The target was a transcriptional regulator of the GntR family: MTTRPHFADIARELTEAIASGRYPVGSVLPTELELRDHYRTSRHTVRAALHELQQLGLVSRRKNAGTRVESARPRNEFRPTLASVDDLAQFGSEHLRLVQSAEVIVADRELAKTLQCAEGARFLRISSLRIDGGNARAPVGWTDVYIAPDYAEVADIAREQPDTLISALIEERYGHSIAEIQQGIQAVLVSDEMAKRLRVEPGTPALEIVRRYLDSAGKSFETSVSIHPAERFSVAMRLKRSNS

The starting binder was a nanobody: QVQLVESGGGLVQPGGSLRLSCAASGSLARVFRMGWYRQAPGKQRELVAHITRRGRIKYADSVKGRFTISRDNAKNTVYLQMNSLKPEDTAVYYCNEIRIYYDDSGDYNDEVIDSWGQGTQVTVSS

Predicted structure:
């Protein structure tokens, strides 16, 4: 934790407070003095943060009338999907997991390649549908999650907490901490079997997403393989140029 | 069968308030998520707000800070408090719930049941 926040950190926190409704559209933010004292920073730093919010269209400023919230979200901001750990958590909260099976399997040569493990290694495979709200008739995907067989209780917990990522359950219960997610995406055609599960025609275009979750020691504690019909799912990423 | 009964709609002036209620005929113990959707004439039904069993809340951007969703498990009821109403909020508001029925046999044949109320009209005009 820094001892003195950068104005960008303050802007980020105020942006989230506006987005969450802590400062509703039409309301007036705390004064510059109040914000200075709250964040334990300089007046210059607070003004820089408020300027950032103004440039994003979130607030407006008038002489002697304070800073008013104008919008709950930045003007025309591109919304990436599946580009961060937070994006994955948001996806999980919006698309319910419906567990279909949980069984211990032995990795054959092809699966071992995907999981980057030894052939013959044992995993608990949790297979699930992802559904969008009340639309169980058009699942957004099917996901196979591979974890240590020692984590057998996770299948029941995942079933009971359909809006919580399995990786989050593992972090909470077994002390792994996500340091890195290696994500690969490729186009596939939906097989006959998967077409029945996803309620699409065989041969429908889909995205296959493989994610490997690594802890701070570099140890993989979860791999997932997801199939998403292209008509129901897309990936968007923001690529920014960095000079520092 | 679970039934959802909506109430609290009506005609209100801009800037006014209404409180919508949605009473479920059964216990909320199996309810994963309840929420409110709305549909204006000629438009698609859109999310307004939902609340999960664990208390996670989501609002549409257009209503953040003006609307508040809450639930009362003892009364099997979800509420939507709507403040600072605008003409753009005019729509039929529908209560929705999602229940999960777990298969007791140990096979993973769980069901997700999506239920909707009949809707209640909210009209904001002078």
């Amino acid at each position: 934790m820094t001892t003195r926040p950068h104005f960008a950190d303050i802007a980020r926190e105020l942006t989230e407070a506006i987005a969450s409704g802590r400062y509703p559209v039409g309301s007036v933010l705390p004064t510059e003095l109040e914000l200075r004292d709250h964040y334990r920073t300089s007046r210059h730093t607070v003004r820089a943060a408020l300027h950032e919010l103004q440039q994003l269209g979130l607030v407006s400023r008038r002489k002697n009338a304070g800073t008013r919230v104008e919008s709950a979200r930045p003007r025309n901001e591109f919304r990436p999907t599946l580009a961060s750990v937070d994006d994955l958590a948001q996806f999980g909260s919006e698309h319910l997991r419906l567990v279909q099976s949980a069984e211990v399997i032995v990795a054959d040569r092809e699966l071992a390649k995907t999981l980057q493990c030894a052939e013959g290694a044992r995993f608990l495979r949790i297979s699930s549908l992802r559904i969008d709200g009340g639309n169980a008739r058009a699942p957004v995907g099917w996901t196979d999650v591979y974890i240590a067989p020692d984590y057998a209780e996770v299948a029941d917990i995942a079933r009971e907490q359909p809006d919580t990522l399995i990786s989050a359950l593992i972090e909470e219960r077994y002390g792994h901490s996500i340091a890195e997610i290696q994500q690969g995406i490729q186009a596939v055609l939906v097989s006959d079997e998967m077409a029945k599960r996803l309620r699409v025609e065989p041969g429908t275009p889909a995205l296959e997403i493989v994610r490997r979750y690594l802890d701070s020691a570099g140890k993989s504690f979860e791999t997932s393989v997801s199939i998403h019909p292209a008509e129901r799912f897309s990936v968007a990423m923001r690529l920014k140029r960095s000079n520092s | 069968q679970v039934q959802l009964v909506e109430s609290g709609g009506g005609l209100v002036q801009p800037g006014g308030s209404l409180r919508l209620s949605c009473a479920a005929s059964g216990s909320l113990a199996r309810v994963f998520r309840m929420g409110w959707y709305r549909q204006a004439p000629g438009k698609q039904r859109e999310l307004v707000a939902h609340i999960t069993r664990r208390g996670r809340i989501k609002y549409a951007d257009s209503v953040k800070g003006r609307f508040t969703i809450s639930r009362d498990n003892a009364k099997n009821t979800v509420y939507l408090q709507m403040n600072s109403l605008k003409p753009e909020d005019t729509a039929v508001y529908y209560c929705n719930e999602i229940r999960i029925y777990y298969d007791d046999s140990g096979d993973y044949n769980d069901e997700v049941i999506d239920s909707w109320g009949q809707g209640t009209q909210v009209t904001v005009s002078s």

The site spanned the target's strand residues Leu96, Leu98 to Ser101 and Ile131, helix residues Ser93, Glu94 and Arg159, and loops around Gly133 and Pro162. The nanobody met it with all three binding loops (CDRs), chiefly CDR3. Numbering is sequential along each chain, not an antibody scheme.

All structures and binding outcomes were computed predictions, not measurements.

## Round 1: positions 102 and 108

Aspartate went in place of binder Tyr102, and lysine in place of Tyr108, both in CDR3. Both tyrosines lay against target Arg159; the first hydrogen-bonded to its backbone, and the second also covered target Val99 to Ser101. The variant greatly underperformed the starting design in silico. It had no reliable pose, and neither substitution could be blamed separately.

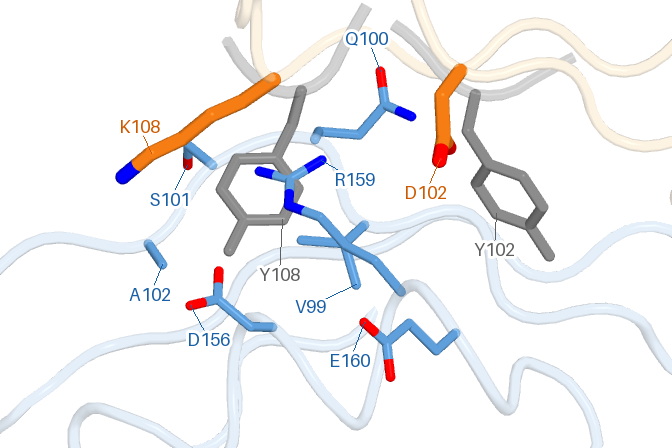
Aspartate and lysine in place of Tyr102 and Tyr108 near target Gln100 and Arg159, with old side chains gray, new ones orange and target residues blue. The close-ups each come from a single predicted structure, whose polar contacts are dashed; some don't hold up in repeat predictions, and the text doesn't count them.

## Round 2: position 112

Proline was tried in place of CDR3 Val112, which rested on target Leu98 and Ile131. In silico, it underperformed badly. No dependable pose emerged, perhaps because proline constrained the loop's backbone.

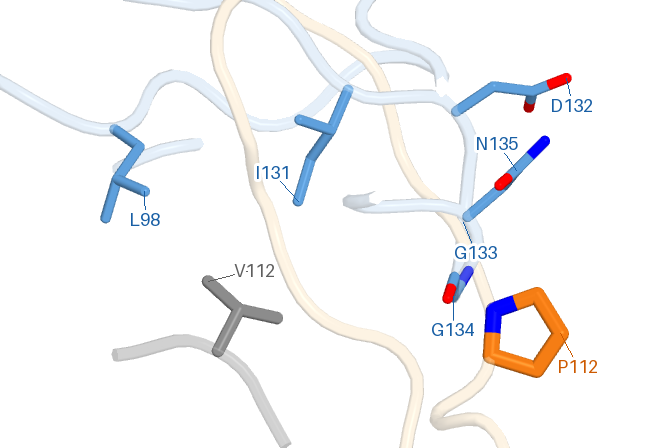
Proline in place of Val112, overlaid on the earlier pose near target Leu98 and Ile131.

## Round 3: position 108

Alanine in place of binder Tyr108 removed the ring lying between target Val99 to Ser101 and Arg159. This underperformed by a wide margin in silico. The binder could not be placed with confidence, suggesting that the ring anchored CDR3.

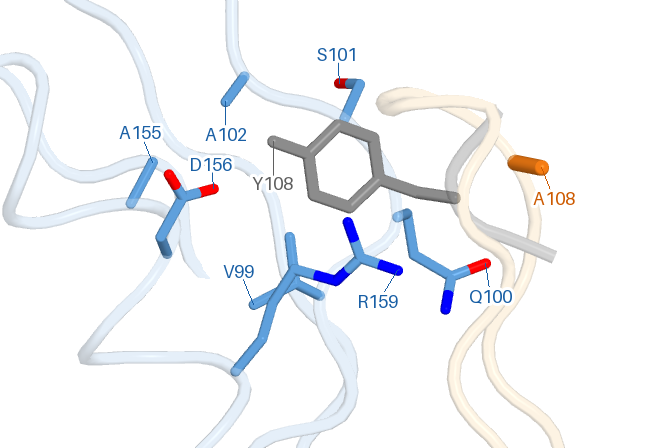
Alanine in place of Tyr108 near target Val99 to Ala102 and Arg159.

## Round 4: positions 33 and 56

Tryptophan went in place of CDR1 Arg33, which grazed target Ser93, Glu94 and Gly133, and lysine in place of CDR2 Arg56, which leaned on target Ser93. The pair outperformed the starting design in silico and became the running best.

Tryptophan packed against target Glu94, Leu96 and Gly133, while lysine kept the Ser93 contact. The pose shifted: binder Tyr37 engaged target Gly133 and Gly134, binder His50 met target Glu94, and binder Phe32 and Val112 lost some packing. The broad indole ring may have covered this patch better, though neither substitution was tested alone.

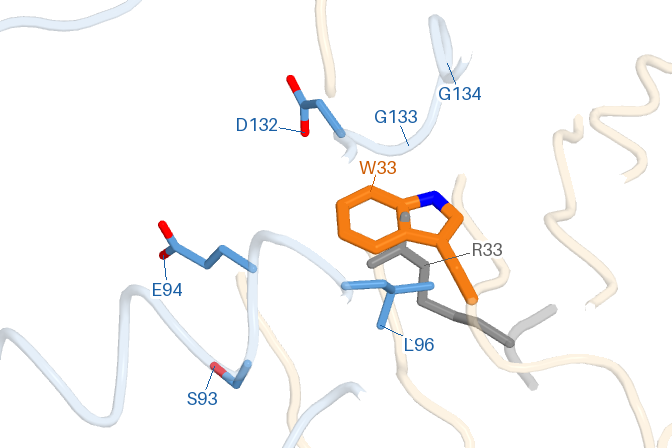
Tryptophan in place of Arg33 near target Glu94, Leu96 and Gly133.

## Round 5: position 33

Next came threonine in place of binder Trp33, which covered target Glu94, Leu96 and Gly133. It heavily underperformed the running best in silico. No trustworthy pose remained, consistent with this patch needing a large side chain.

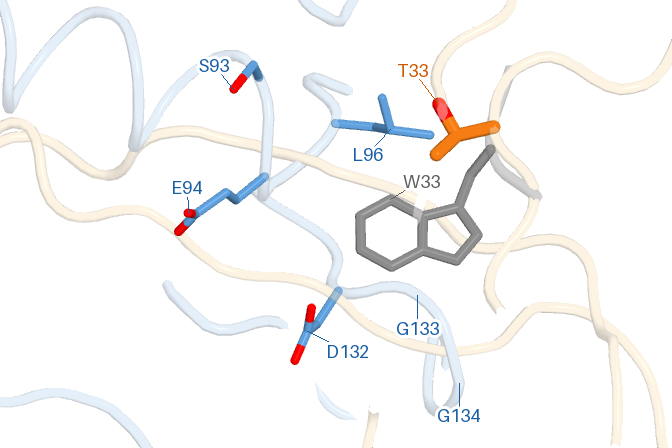
Threonine in place of Trp33, overlaid on the earlier pose near target Glu94, Leu96 and Gly133.

## Round 6: position 108

Alanine was tried again in place of binder Tyr108, which now reached target Ala102 besides Val99 to Ser101 and Arg159. The variant underperformed severely in silico. Alanine touched only target Gln100, and binder Tyr37, Asp103 and Asp114 also lost contacts, so the ring probably steadied the wider interface.

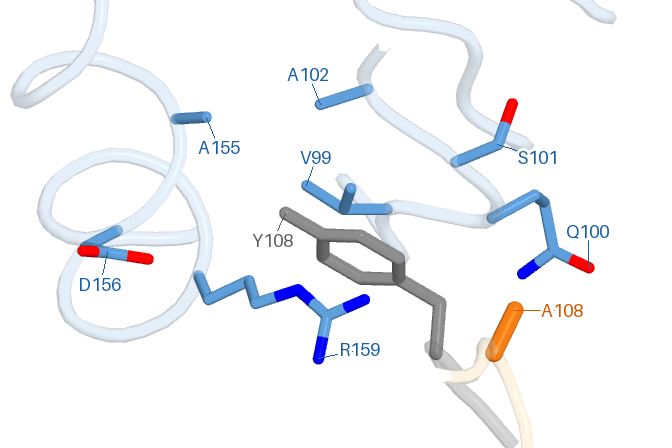
Alanine in place of Tyr108 beside target Gln100, Ser101 and Arg159.

## Round 7: position 114

Threonine went in place of CDR3 Asp114, which sat against target Ala136. It outperformed the running best in silico and was kept. Threonine only brushed that alanine, so the benefit may have been indirect. Binder His50 gained a hydrogen bond to the backbone of target Ser93, and binder Arg54 reached target Gln161. Binder Asn96 moved its hydrogen bond from target Gly134 to Gly133, while binder Tyr37 lost its bond to the latter.

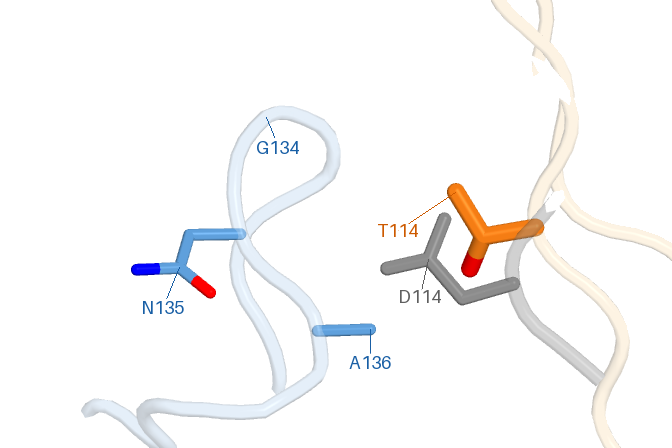
Threonine in place of Asp114 near target Gly134 to Ala136.

## Round 8: position 102

Phenylalanine was put in place of binder Tyr102, which lay on target Arg159 and Glu160 and hydrogen-bonded to the arginine's backbone. In silico this outperformed the running best, and it was carried forward. The ring kept both packing contacts without the bond. Possibly that bond had not repaid the cost of taking the hydroxyl out of water.

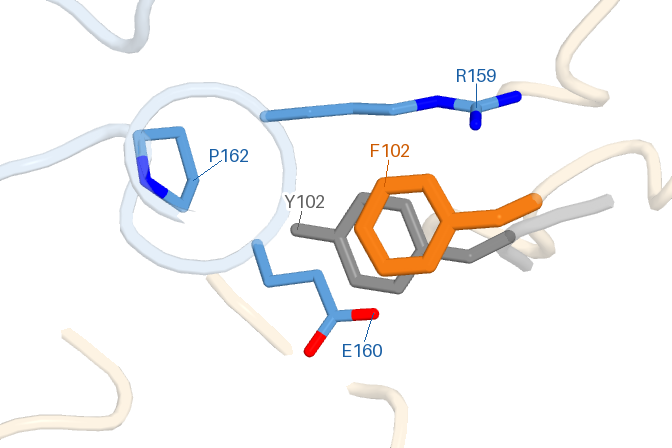
Phenylalanine in place of Tyr102 near target Arg159, Glu160 and Pro162.

## Round 9: positions 56 and 114

This round combined aspartate in place of binder Lys56 with alanine in place of Thr114. The lysine touched target Ser93 and Asp163, hydrogen-bonding to the latter's backbone; the threonine skimmed target Ala136. Together they underperformed sharply in silico. Alanine's contact was equally faint, but the new aspartate sat near target Asp163, and binder Arg54 left target Gln161. Repulsion between the acids was a likely cause, though not isolated.

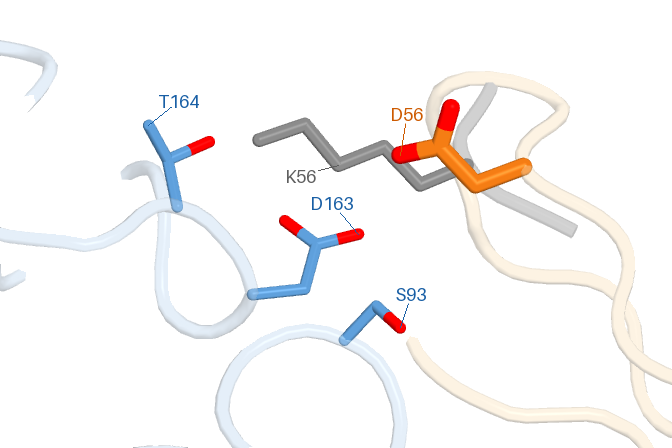
Aspartate in place of Lys56 near target Ser93 and Asp163.

## Round 10: position 108

Threonine was tested in place of binder Tyr108, which spanned target Val99 to Ala102 and Arg159. It underperformed in silico. Threonine touched only target Gln100, and a new hydrogen bond to that backbone apparently could not replace the ring's coverage.

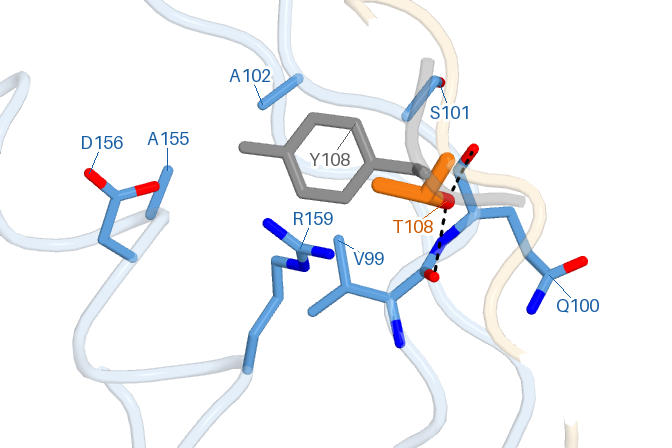
Threonine in place of Tyr108 near target Gln100 and Arg159.

## Round 11: position 32

Arginine went in place of CDR1 Phe32, which rested on target Pro162. The design greatly underperformed the running best in silico. Arginine merely grazed target Leu96, Glu160 and Pro162, and binder Ile98 came away from target Leu96. A flexible, charged chain probably suited the proline's nonpolar ring less well.

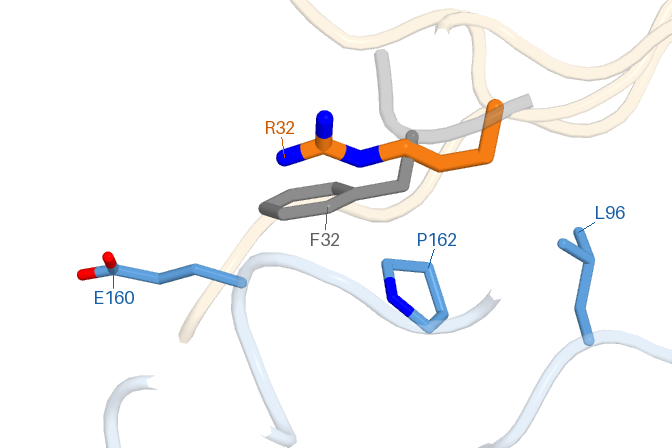
Arginine in place of Phe32 near target Leu96, Glu160 and Pro162.

## Round 12: position 98

The substitution was phenylalanine in place of CDR3 Ile98, which contacted target Leu96 and Gly133. In silico, it underperformed by a large margin. The ring kept both partners and added target Ile131, so the contacts did not explain the result.

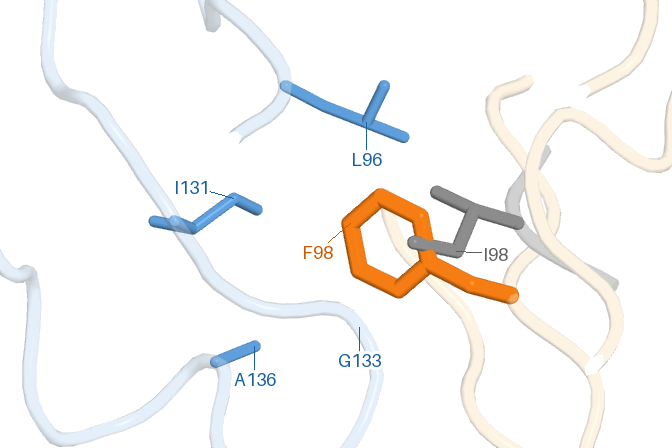
Phenylalanine in place of Ile98 near target Leu96, Ile131 and Gly133.

## Round 13: position 50

Phenylalanine went in place of CDR2 His50, which touched target Glu94 and hydrogen-bonded to the Ser93 backbone. It roughly matched the running best in silico and was not adopted. The new ring lay against both residues, perhaps offsetting the lost bond.

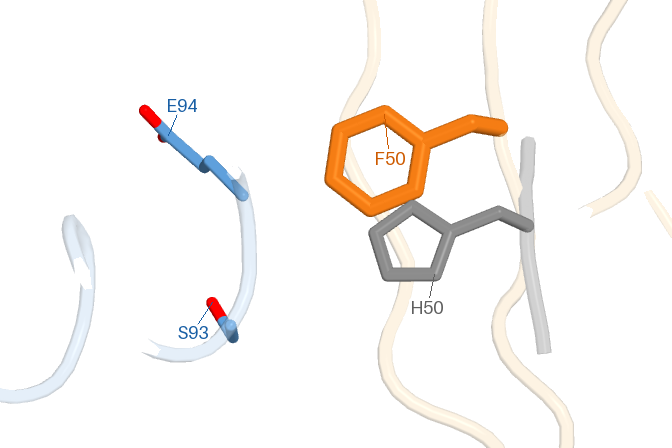
Phenylalanine in place of His50 near target Ser93 and Glu94.

## Round 14: positions 103 and 107

CDR3 received tyrosine in place of Asp103, whose backbone hydrogen-bonded to target Arg159, and proline in place of Asp107, which brushed target Gln100. The pair underperformed in silico. Both contacts persisted, leaving the cause and the responsible substitution unclear.

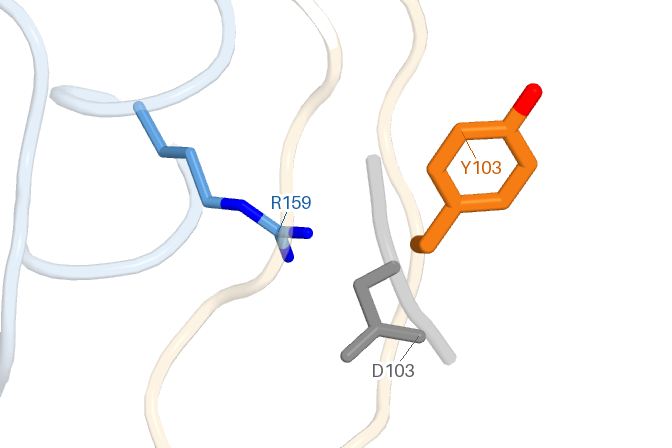
Tyrosine in place of Asp103 near target Arg159.

## Round 15: position 108

Leucine was tried in place of binder Tyr108, the ring across target Val99 to Ala102 and Arg159. The variant underperformed the running best in silico. Leucine reached only target Ser101 and Arg159, suggesting that hydrophobicity without the ring's breadth was insufficient.

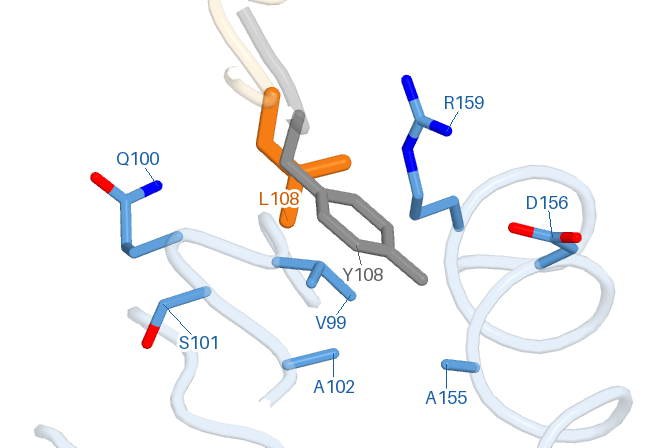
Leucine in place of Tyr108 near target Ser101 and Arg159.

## Round 16: position 105

Threonine went in place of CDR3 Ser105, which had no consistent contact with the target. The result was about level in silico, and serine stayed. Threonine found no steady partner either, which probably explained the indifference.

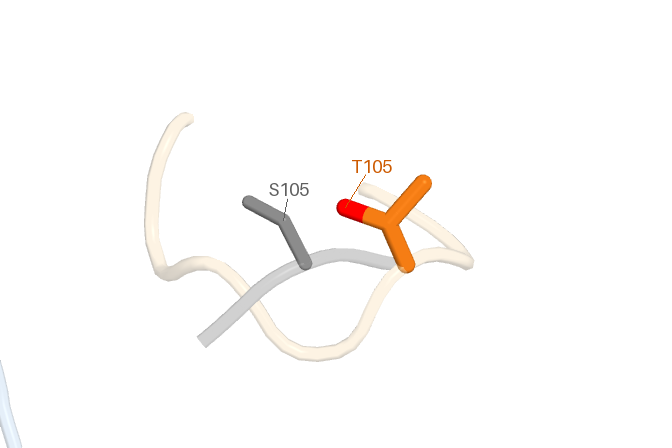
Threonine in place of Ser105, with no target residue near enough to draw.

## Round 17: position 32

Proline was put in place of binder Phe32, the partner of target Pro162. It underperformed heavily in silico. Proline scarcely reached target Leu96 and Pro162, the pose shifted, and binder Lys56 and Phe102 lost their packing against target Asp163 and Glu160, respectively. Losing the aromatic ring, and possibly stiffening CDR1, could account for this.

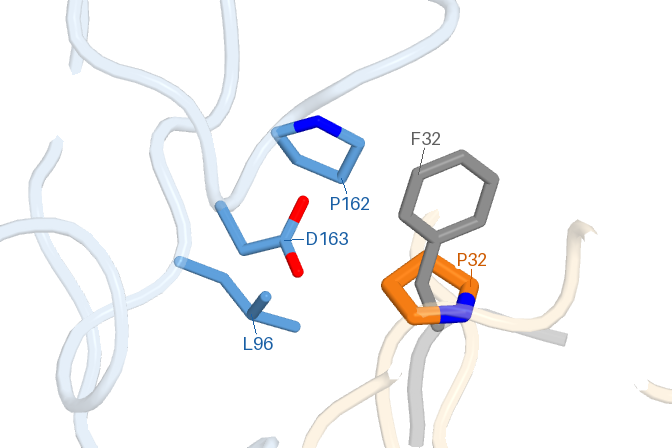
Proline in place of Phe32 near target Leu96, Pro162 and Asp163, with the old binder overlaid on the new pose.

## The resulting design

The overall best came from round 8: QVQLVESGGGLVQPGGSLRLSCAASGSLARVFWMGWYRQAPGKQRELVAHITRRGKIKYADSVKGRFTISRDNAKNTVYLQMNSLKPEDTAVYYCNEIRIYFDDSGDYNDEVITSWGQGTQVTVSS

It carried tryptophan in place of Arg33, lysine in place of Arg56, phenylalanine in place of Tyr102 and threonine in place of Asp114. It far outperformed the start in silico, with a confidently predicted interface.

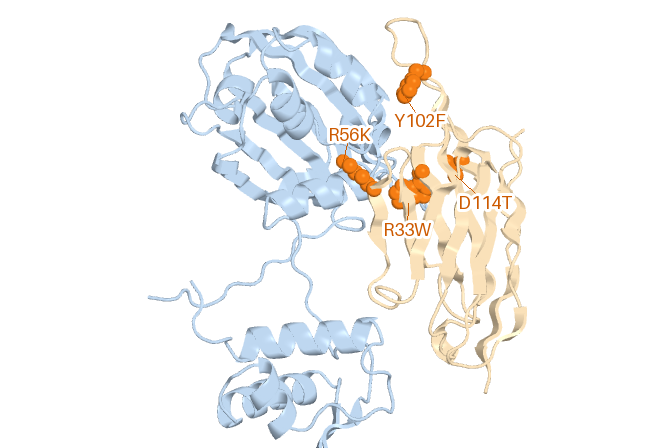
The final complex, with the target pale blue, the binder pale orange and side chains differing from the start as orange spheres.

## What the target wanted

The predictions favored aromatic side chains on the binder: Tyr108 across the target's Val99 to Ala102 strand and Arg159, Phe32 on target Pro162, Trp33 over target Glu94, Leu96 and Gly133, and Phe102 against target Arg159 and Glu160. Aliphatic binder residues Ile98 and Val112 suited target Leu96 and Leu98, although each faced only one alternative.

Around these, the favored model placed binder Lys56 by target Asp163 and neutral threonine at binder position 114. Binder Lys58, Asp61 and Asp110 formed salt bridges with target Glu94, Arg79 and Arg159, respectively, but were never varied. Binder positions 50 and 105 each tolerated the one substitution tried.

The predictions disfavored replacing the binder's aromatic rings at 32, 33 or 108 with nonaromatic side chains, and placing phenylalanine at 98 or proline at 112. They probably also disfavored an acid facing target Asp163.